# Nanobody variants against the acetolactate synthase small subunit

Target, the bacterial acetolactate synthase small subunit: MANHAHTVLDILVNNHPGVMAHVTGLFSRRAFNVEAILCLPVADSATSRIWLLVNEDGRLDQMLRQMRKLQDVYEVTASTEYLKVFADLTASMNTESNVLIAD

Starting nanobody, numbered sequentially along its chain: QVQLVESGGGLVQAGGSLRLSCAASGSTLSVYLNGWYRQAPGKQRELVAAIAFEGSTNYADSVKGRFTISRGNAKNTVYLQMNSLSVEDTAVYYCAAERIKITRDGYTPLGYDYWGQGTQVTVSS

The two are predicted to dock like this:
Amino acid sequence: MANHAHTVLDILVNNHPGVMAHVTGLFSRRAFNVEAILCLPVADSATSRIWLLVNEDGRLDQMLRQMRKLQDVYEVTASTEYLKVFADLTASMNTESNVLIAD
Amino acid sequence: QVQLVESGGGLVQAGGSLRLSCAASGSTLSVYLNGWYRQAPGKQRELVAAIAFEGSTNYADSVKGRFTISRGNAKNTVYLQMNSLSVEDTAVYYCAAERIKITRDGYTPLGYDYWGQGTQVTVSS
Repeated sequence: MANHAHTVLDILVNNHPGVMAHVTGLFSRRAFNVEAILCLPVADSATSRIWLLVNEDGRLDQMLRQMRKLQDVYEVTASTEYLKVFADLTASMNTESNVLIAD
Repeated sequence: QVQLVESGGGLVQAGGSLRLSCAASGSTLSVYLNGWYRQAPGKQRELVAAIAFEGSTNYADSVKGRFTISRGNAKNTVYLQMNSLSVEDTAVYYCAAERIKITRDGYTPLGYDYWGQGTQVTVSS
């Protein structure tokens, strides 16, 4: 439908059980929609990176203030980078169509 | 692409006031370090005011008490209220948004900037 500006939150976390739930729980408790999520380990370290694809929203600064306080969160960066990664993954997950979604 | 567009500049008499606006598209402005910079002819660009994602502000000594930076998150806009203007405030004013690495106790600028085209402020005596 309408195009929304997107932001990727790049979150470096300690890879403990439940860290994903803690991070995403901040968003769900405030009914803040997360469009996509990636979580991958950082090499052999005890850390992971979580990328959250979110829409432009005036509440994002509040989310950053809460997220930085989480015990297992080390760093948060907001960026417009990595949007193509999500687009490519979306295309791959829709194996029957690798073309633009019509109307 | 993040785009920043300044408005509100112009000619004003000394002692007067102006309010600059910086509207953003393509990303949420409040997740960056937002700043106003200025550059007078023949001088280096200098920071005037900055506001971080958590609302803390920083001002150049030359403008403290006269200028106020603020952010309207619903309008995705950063403002600079400039009061008690003097001839020394004449410059091109630029809006900037800088990506930051946020940690529990602070933040570190990453050195990647988005800039507006600038708006002229001219203060006559």

Every structure and change in binding described here is computed, not measured.

## 1. T28I and I102V

Q: The binder's T28, in CDR1, hydrogen-bonds to the backbone of target D57 and rests on L60. Its I102, in CDR3, lies against target L64, R68 and V76. Where does the T28I, I102V variant stand relative to the starting design?

A: Far behind in predicted binding, so the start remains the running best. No reliable bound structure emerges, and neither swap can be blamed alone.

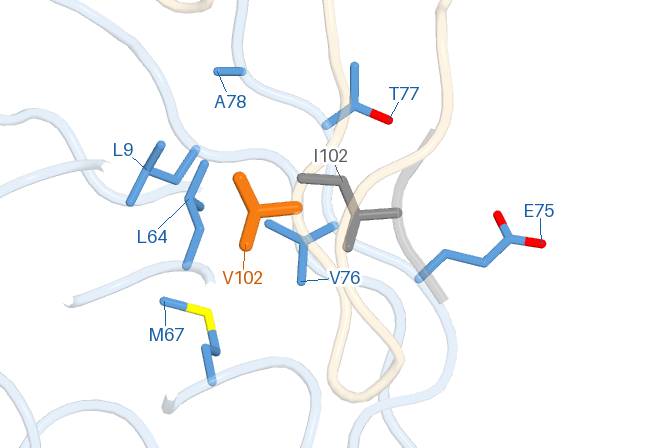
I102V overlaid on the earlier pose, with the old side chain gray, the new one orange and target residues, including L64 and V76, blue. Here and below, any dashes link polar atoms that lie close in one sampled model; the description keeps to bonds found in a majority of the models.

## 2. A52D and I102V

Q: The binder's A52, in CDR2, has no steady target contact, while its I102 meets target L64, R68 and V76. Does A52D with I102V improve predicted binding?

A: Yes, and both swaps carry forward. V102 loses target L64 but keeps R68 and its backbone pairing with V76. D52 makes no steady contact, yet its neighbour F53 gains a backbone hydrogen bond to target R65, and binder E54 forms a salt bridge with target R68. The pair may help CDR2 settle against this positively charged helix.

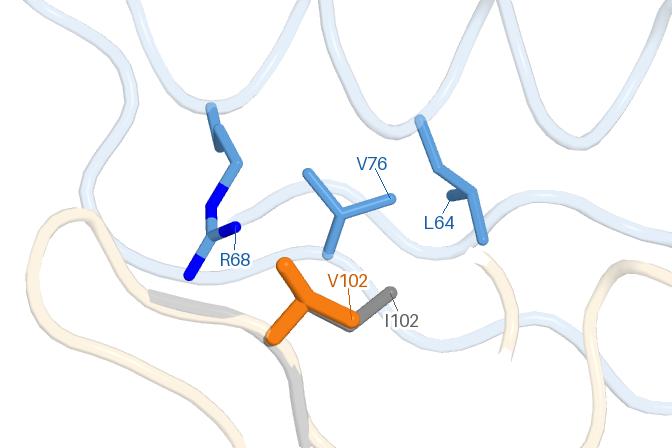
I102V beside target L64, R68 and V76.

## 3. Y32S and F53E

Q: The binder's Y32 grazes target A78, S79 and T80, and its F53 lies against target L64, R65 and R68. Is the effect of Y32S with F53E on predicted affinity positive, negative or null?

A: Strongly negative, and both are dropped. The model cannot place this variant confidently. Glutamate might seem suited to nearby arginines, but it probably cannot replace a ring covering leucine and the arginines' nonpolar stems. Y32S may also contribute.

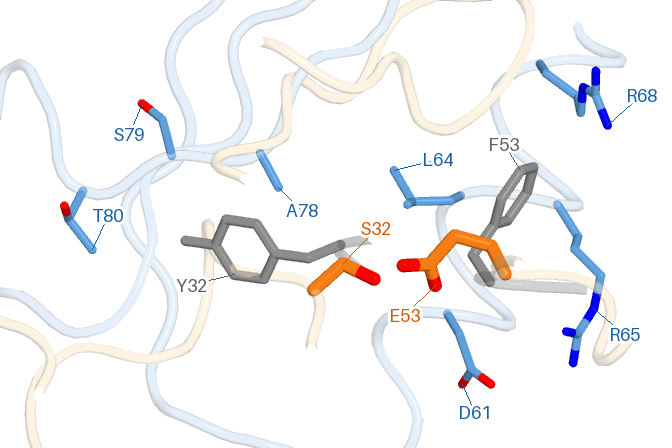
F53E and Y32S overlaid on the earlier pose, near target L64, R65, R68 and S79.

## 4. I100A and L110S

Q: In CDR3, I100 lightly touches target V76, T77 and A78, and L110 brushes T77. Would ordering I100A with L110S give me a better binder than I have now?

A: No, a much worse one is predicted, with no dependable pose. Since both residues make little target contact, their hydrophobic bulk may serve mainly to hold CDR3 in shape.

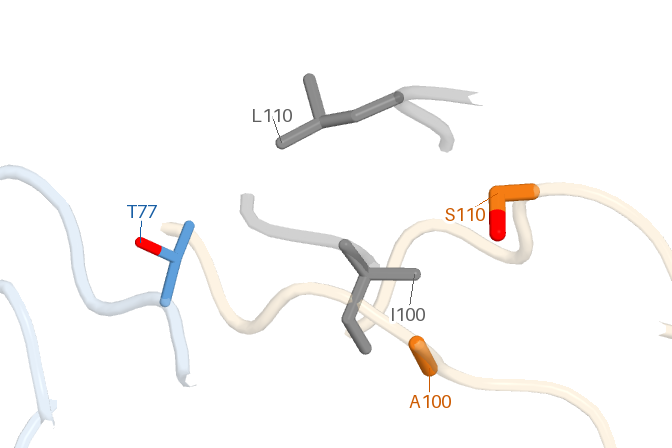
I100A and L110S with target T77.

## 5. V31R and R99S

Q: The binder's V31 nestles among target L60, L64 and A78. Its R99 rests on target S79 and forms a salt bridge with E81. How does V31R with R99S compare with the running best?

A: It probably underperforms by a wide margin, and its modelled placement is uncertain. A long, charged arginine likely fits poorly in valine's nonpolar niche, while serine gives up R99's reach and charge.

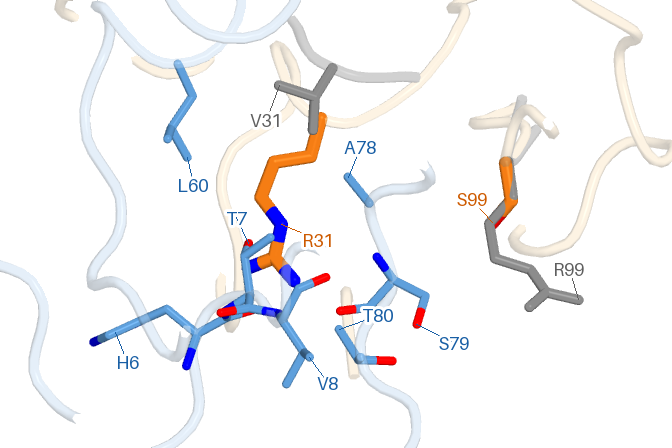
V31R and R99S overlaid on the earlier pose, near target L60, A78 and S79.

## 6. T28I and S30G

Q: The binder's T28 contacts target L60 and the D57 backbone, and its S30 sits against target D61. Where does the T28I, S30G variant stand relative to the running best?

A: Ahead in predicted binding, so it becomes the running best. I28 lies against target T7 and E56, while G30 only skims D61. Binder S27 gains a backbone pairing with target D57, and framework K75 bonds to the backbone of target G58, as framework N73 loses G58 and D61. CDR1 seems to reseat itself, though the credit cannot be divided between the swaps.

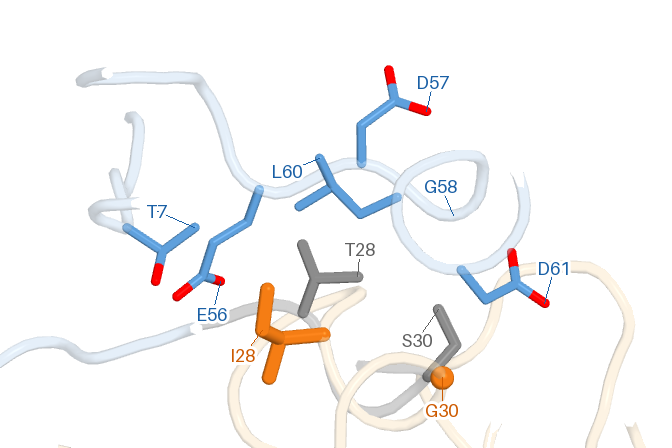
T28I and S30G with target T7, E56, D57 and D61.

## 7. S27E and G30S

Q: The binder's S27 pairs backbone to backbone with target D57, and its G30 hardly reaches target D61. Does S27E with G30S improve predicted binding?

A: Yes, and both swaps are kept. E27 rests on target E56, the restored S30 hydrogen-bonds to target D61, and binder I28 gains a backbone bond to E56. Binder R99 loses its salt bridge with target E81. Serine's hydroxyl suits an aspartate partner, and a closer CDR1 fit may outweigh that loss.

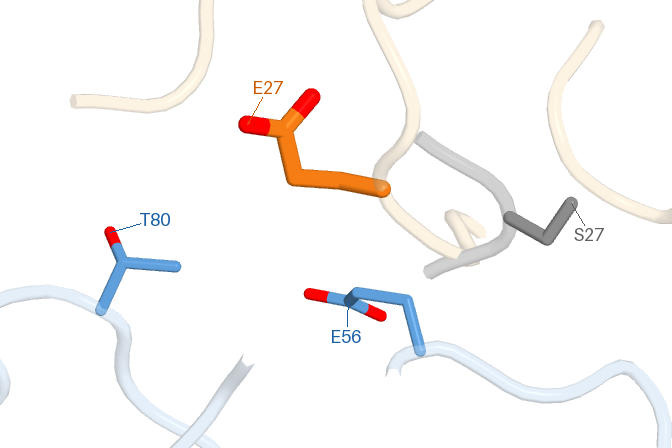
S27E near target E56 and T80, with the earlier binder overlaid on the variant's pose.

## 8. E54D and V102I

Q: The binder's E54 forms a salt bridge with target R68, and its V102 touches R68 and V76. Is the effect of E54D with V102I on predicted affinity positive, negative or null?

A: Strongly negative, so neither is kept. D54 retains the salt bridge and I102 regains target L64, but binder I28 and I100 lose backbone bonds to target E56 and T77, respectively. Binder E27 gains a backbone bond to E56 while coming close to its like charge. Small changes in side-chain length may shift the whole interface, at a cost that binder R99's recovered bridge to target E81 does not repay.

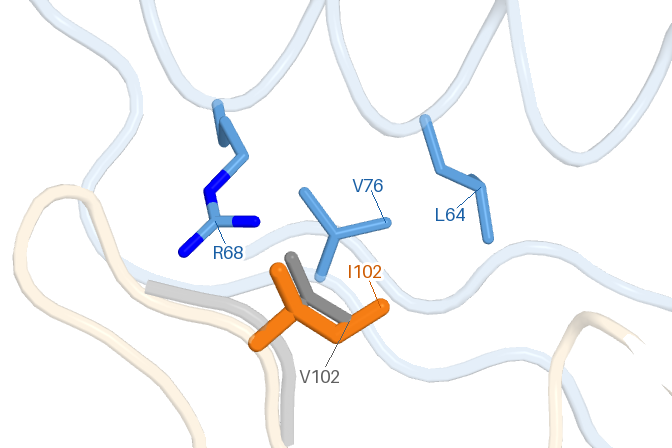
V102I with target L64, R68 and V76.

## 9. E54F and Y114F

Q: The binder's E54 pairs with target R68, and its Y114 hydrogen-bonds to target E81. Would ordering E54F with Y114F give me a better binder?

A: No, a far worse one is expected, and no trustworthy complex emerges. Phenylalanine has neither glutamate's charge nor tyrosine's hydroxyl, so both polar links are probably lost.

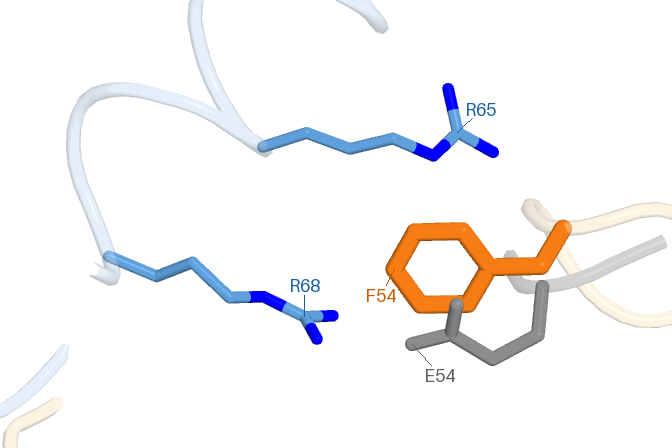
E54F overlaid on the earlier pose, beside target R65 and R68.

## 10. R104M and G106D

Q: The binder's R104 hydrogen-bonds to the backbone of target K69, L70 and Q71, and its G106 grazes target R68. How does R104M with G106D compare with the running best?

A: It is predicted to underperform badly, with no settled pose. Arginine suits the exposed carbonyls at a helix's end, and methionine's side chain cannot donate such bonds. Replacing glycine may also strain the loop.

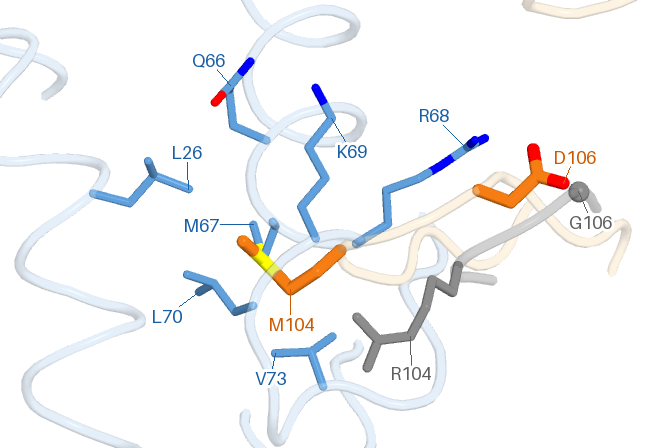
R104M and G106D overlaid on the earlier pose, near target R68, K69 and L70.

## 11. V31L and V102A

Q: The binder's V31 contacts target L60, D61, L64 and A78, and its V102 contacts target R68 and V76. Where does the V31L, V102A variant stand relative to the running best?

A: Far behind in the prediction, with its binding position unresolved. Both sites stay nonpolar, which suggests that size matters: leucine may crowd one niche, or alanine may underfill the other.

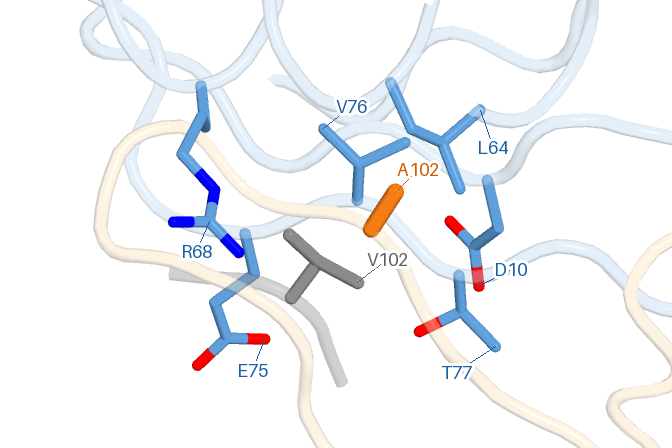
V102A overlaid on the earlier pose, near target L64, R68 and V76.

## 12. I28P and S30A

Q: The binder's I28 lies along target E56 and D57, with a backbone bond to E56, and its S30 bonds to target D61. Does I28P with S30A improve predicted binding?

A: No, predicted binding is much worse, and the new contacts cannot be read reliably. Proline restricts the backbone and lacks an amide hydrogen, while alanine lacks a hydroxyl. Either could loosen CDR1 from this acidic patch.

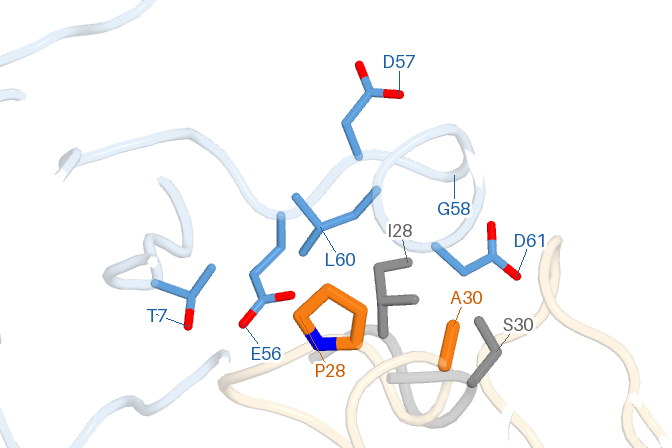
I28P and S30A overlaid on the earlier pose, near target E56, D57 and D61.

## 13. E27Y and V102Q

Q: The binder's E27 leans on target E56, and its V102 on target R68 and V76. Is the effect of E27Y with V102Q on predicted affinity positive, negative or null?

A: Strongly negative, without a convincing bound structure. Glutamine probably puts a long polar group where a compact nonpolar one fits. The tyrosine's share is unknown.

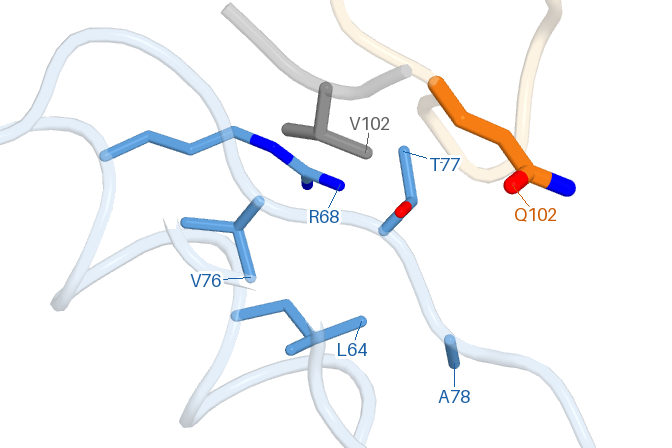
V102Q with target L64, R68 and V76.

## 14. V102M and T103Y

Q: The binder's V102 pairs with the backbone of target V76, and the backbone of its T103 bonds to target R68. Would ordering V102M with T103Y give me a better binder?

A: No, the prediction is for a much worse one that cannot be placed with confidence. Larger side chains at adjacent positions may push the CDR3 backbone away from its partners.

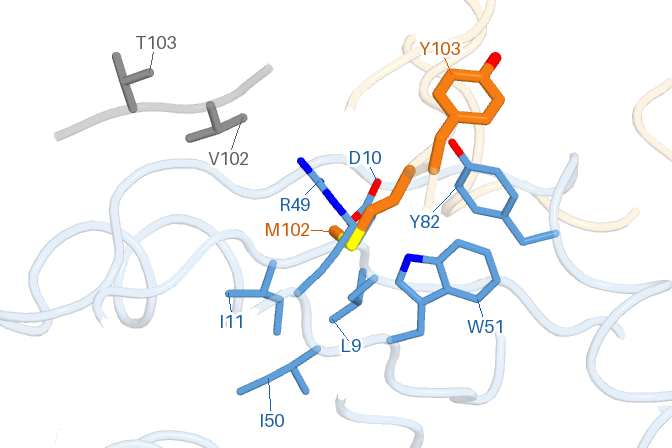
V102M and T103Y overlaid on the earlier pose, with target L9, D10, I11 and W51.

## 15. T103Y and D105Q

Q: The binder's T103 bonds through its backbone to target R68, which its D105 only brushes. How does T103Y with D105Q compare with the running best?

A: It probably falls far short, and the modelled complex is unreliable. The recurrence of T103Y hints that a bulky ring disturbs this turn, but it is not tested alone. Removing a negative charge near R68 could also matter.

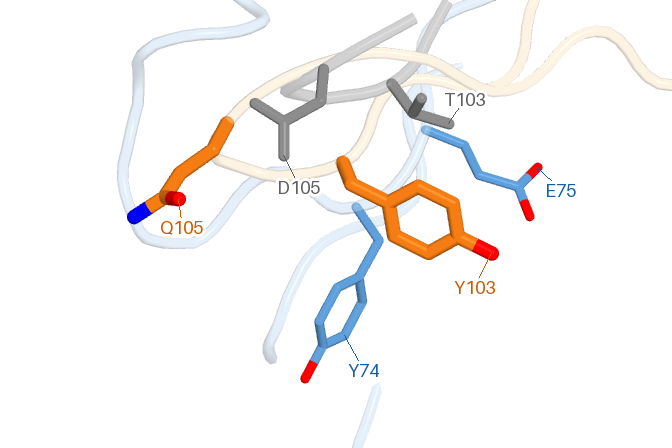
T103Y and D105Q with target Y74 and E75.

## 16. I28T and F53I

Q: The binder's I28 touches target E56 and D57, and its F53 covers target D61, L64 and R65. Where does the I28T, F53I variant stand relative to the running best?

A: Far behind in predicted binding. T28 trades packing for hydrogen bonds to target E56 and D57. I53 keeps its backbone bond to target R65 but no longer lies against it. Binder I100 loses its bond to target T77, while binder R99 regains its bridge to target E81. The added polar links apparently do not make up for the lost fit.

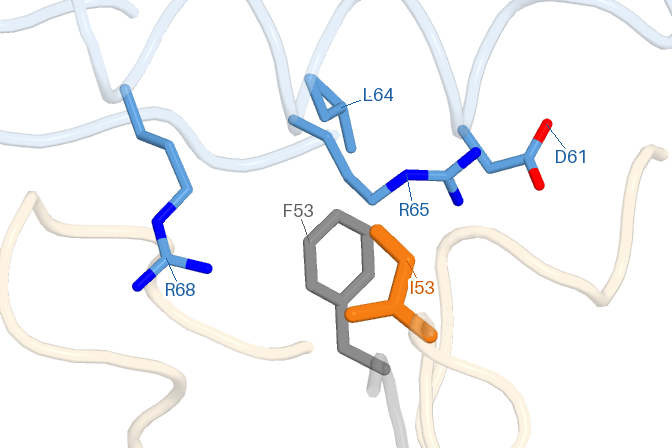
F53I with target D61, L64, R65 and R68.

## 17. R99Q and L110D

Q: The binder's R99 rests on and hydrogen-bonds to target S79, and its L110 skims target T77. Does R99Q with L110D improve predicted binding?

A: No, it is computed to bind far worse, with no clear pose. Glutamine may not reach as arginine does, and aspartate may unsettle a hydrophobic position supporting CDR3. Both readings agree with the earlier serine swaps at these sites.

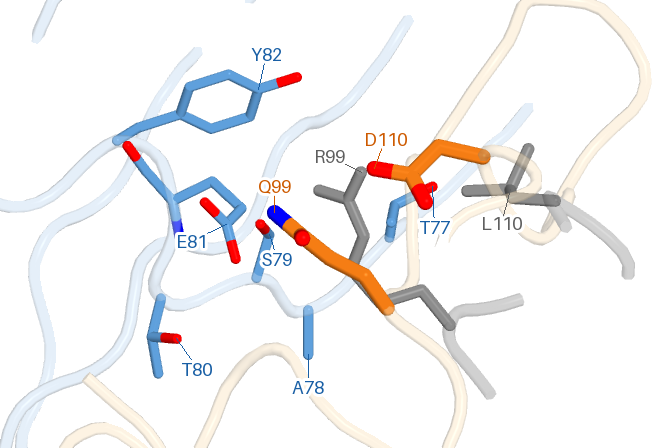
R99Q and L110D overlaid on the earlier pose, near target T77, S79 and E81.

## 18. T103I and L110F

Q: The binder's T103 makes a backbone bond to target R68, and its L110 just reaches target T77. Is the effect of T103I with L110F on predicted affinity positive, negative or null?

A: Strongly negative, and the bound arrangement is uncertain. The old contacts do not explain this well, though extra bulk at either position may distort CDR3.

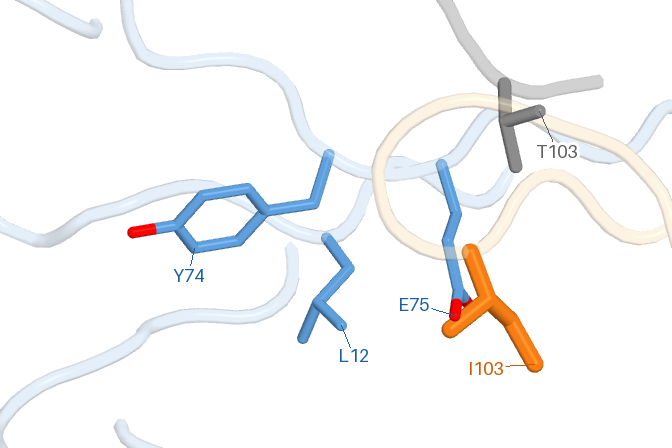
T103I overlaid on the earlier pose, near target L12, Y74 and E75.

## The overall best and what the target favors

Variant 7 is the overall best. It differs from the start by S27E, T28I, A52D and I102V, and is predicted to bind far better, with a confidently modelled interface.

Its sequence: QVQLVESGGGLVQAGGSLRLSCAASGEILSVYLNGWYRQAPGKQRELVAAIDFEGSTNYADSVKGRFTISRGNAKNTVYLQMNSLSVEDTAVYYCAAERIKVTRDGYTPLGYDYWGQGTQVTVSS

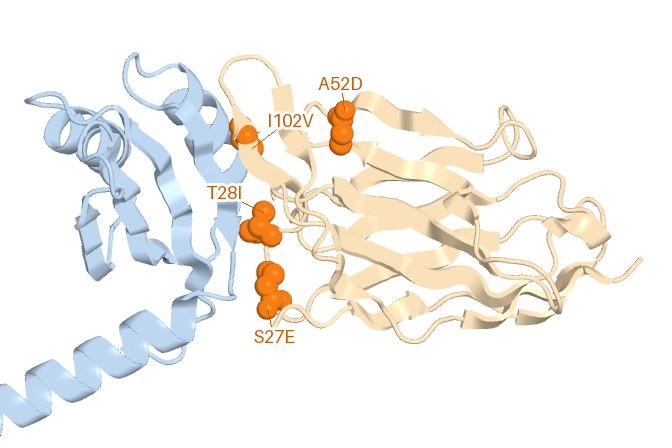
The whole final complex, with the target pale blue, the binder pale orange and side chains that differ from the start as orange spheres.

The predictions favor a closely fitted nonpolar centre: binder V31 against target L60, L64 and A78, an aromatic F53 across L64 and R65, and a compact V102 beside R68 and V76. Backbone bonds from binder positions 100, 102 and 103 fasten CDR3 to target T77, V76 and R68.

Around that centre, they favor matched polar partners. Binder S30 and K75 meet target D61, binder E54 meets target R68, and binder K101 meets target E75. The binder's R104 bonds to the target backbone from K69 to Q71, while its R99 and Y114 reach target S79 and E81. The best design also lays E27 and I28 against target E56 and carries D52, which makes no steady contact.

Swaps come in pairs, so single-position preferences are inferences, and context matters: T28I and I102V fare poorly together at the start, yet both appear in the best design. With that caution, the predictions argue against putting charge in the nonpolar centre, resizing its valines, stripping the surrounding polar groups, enlarging binder T103, or replacing the lightly contacting binder residues I100 and L110.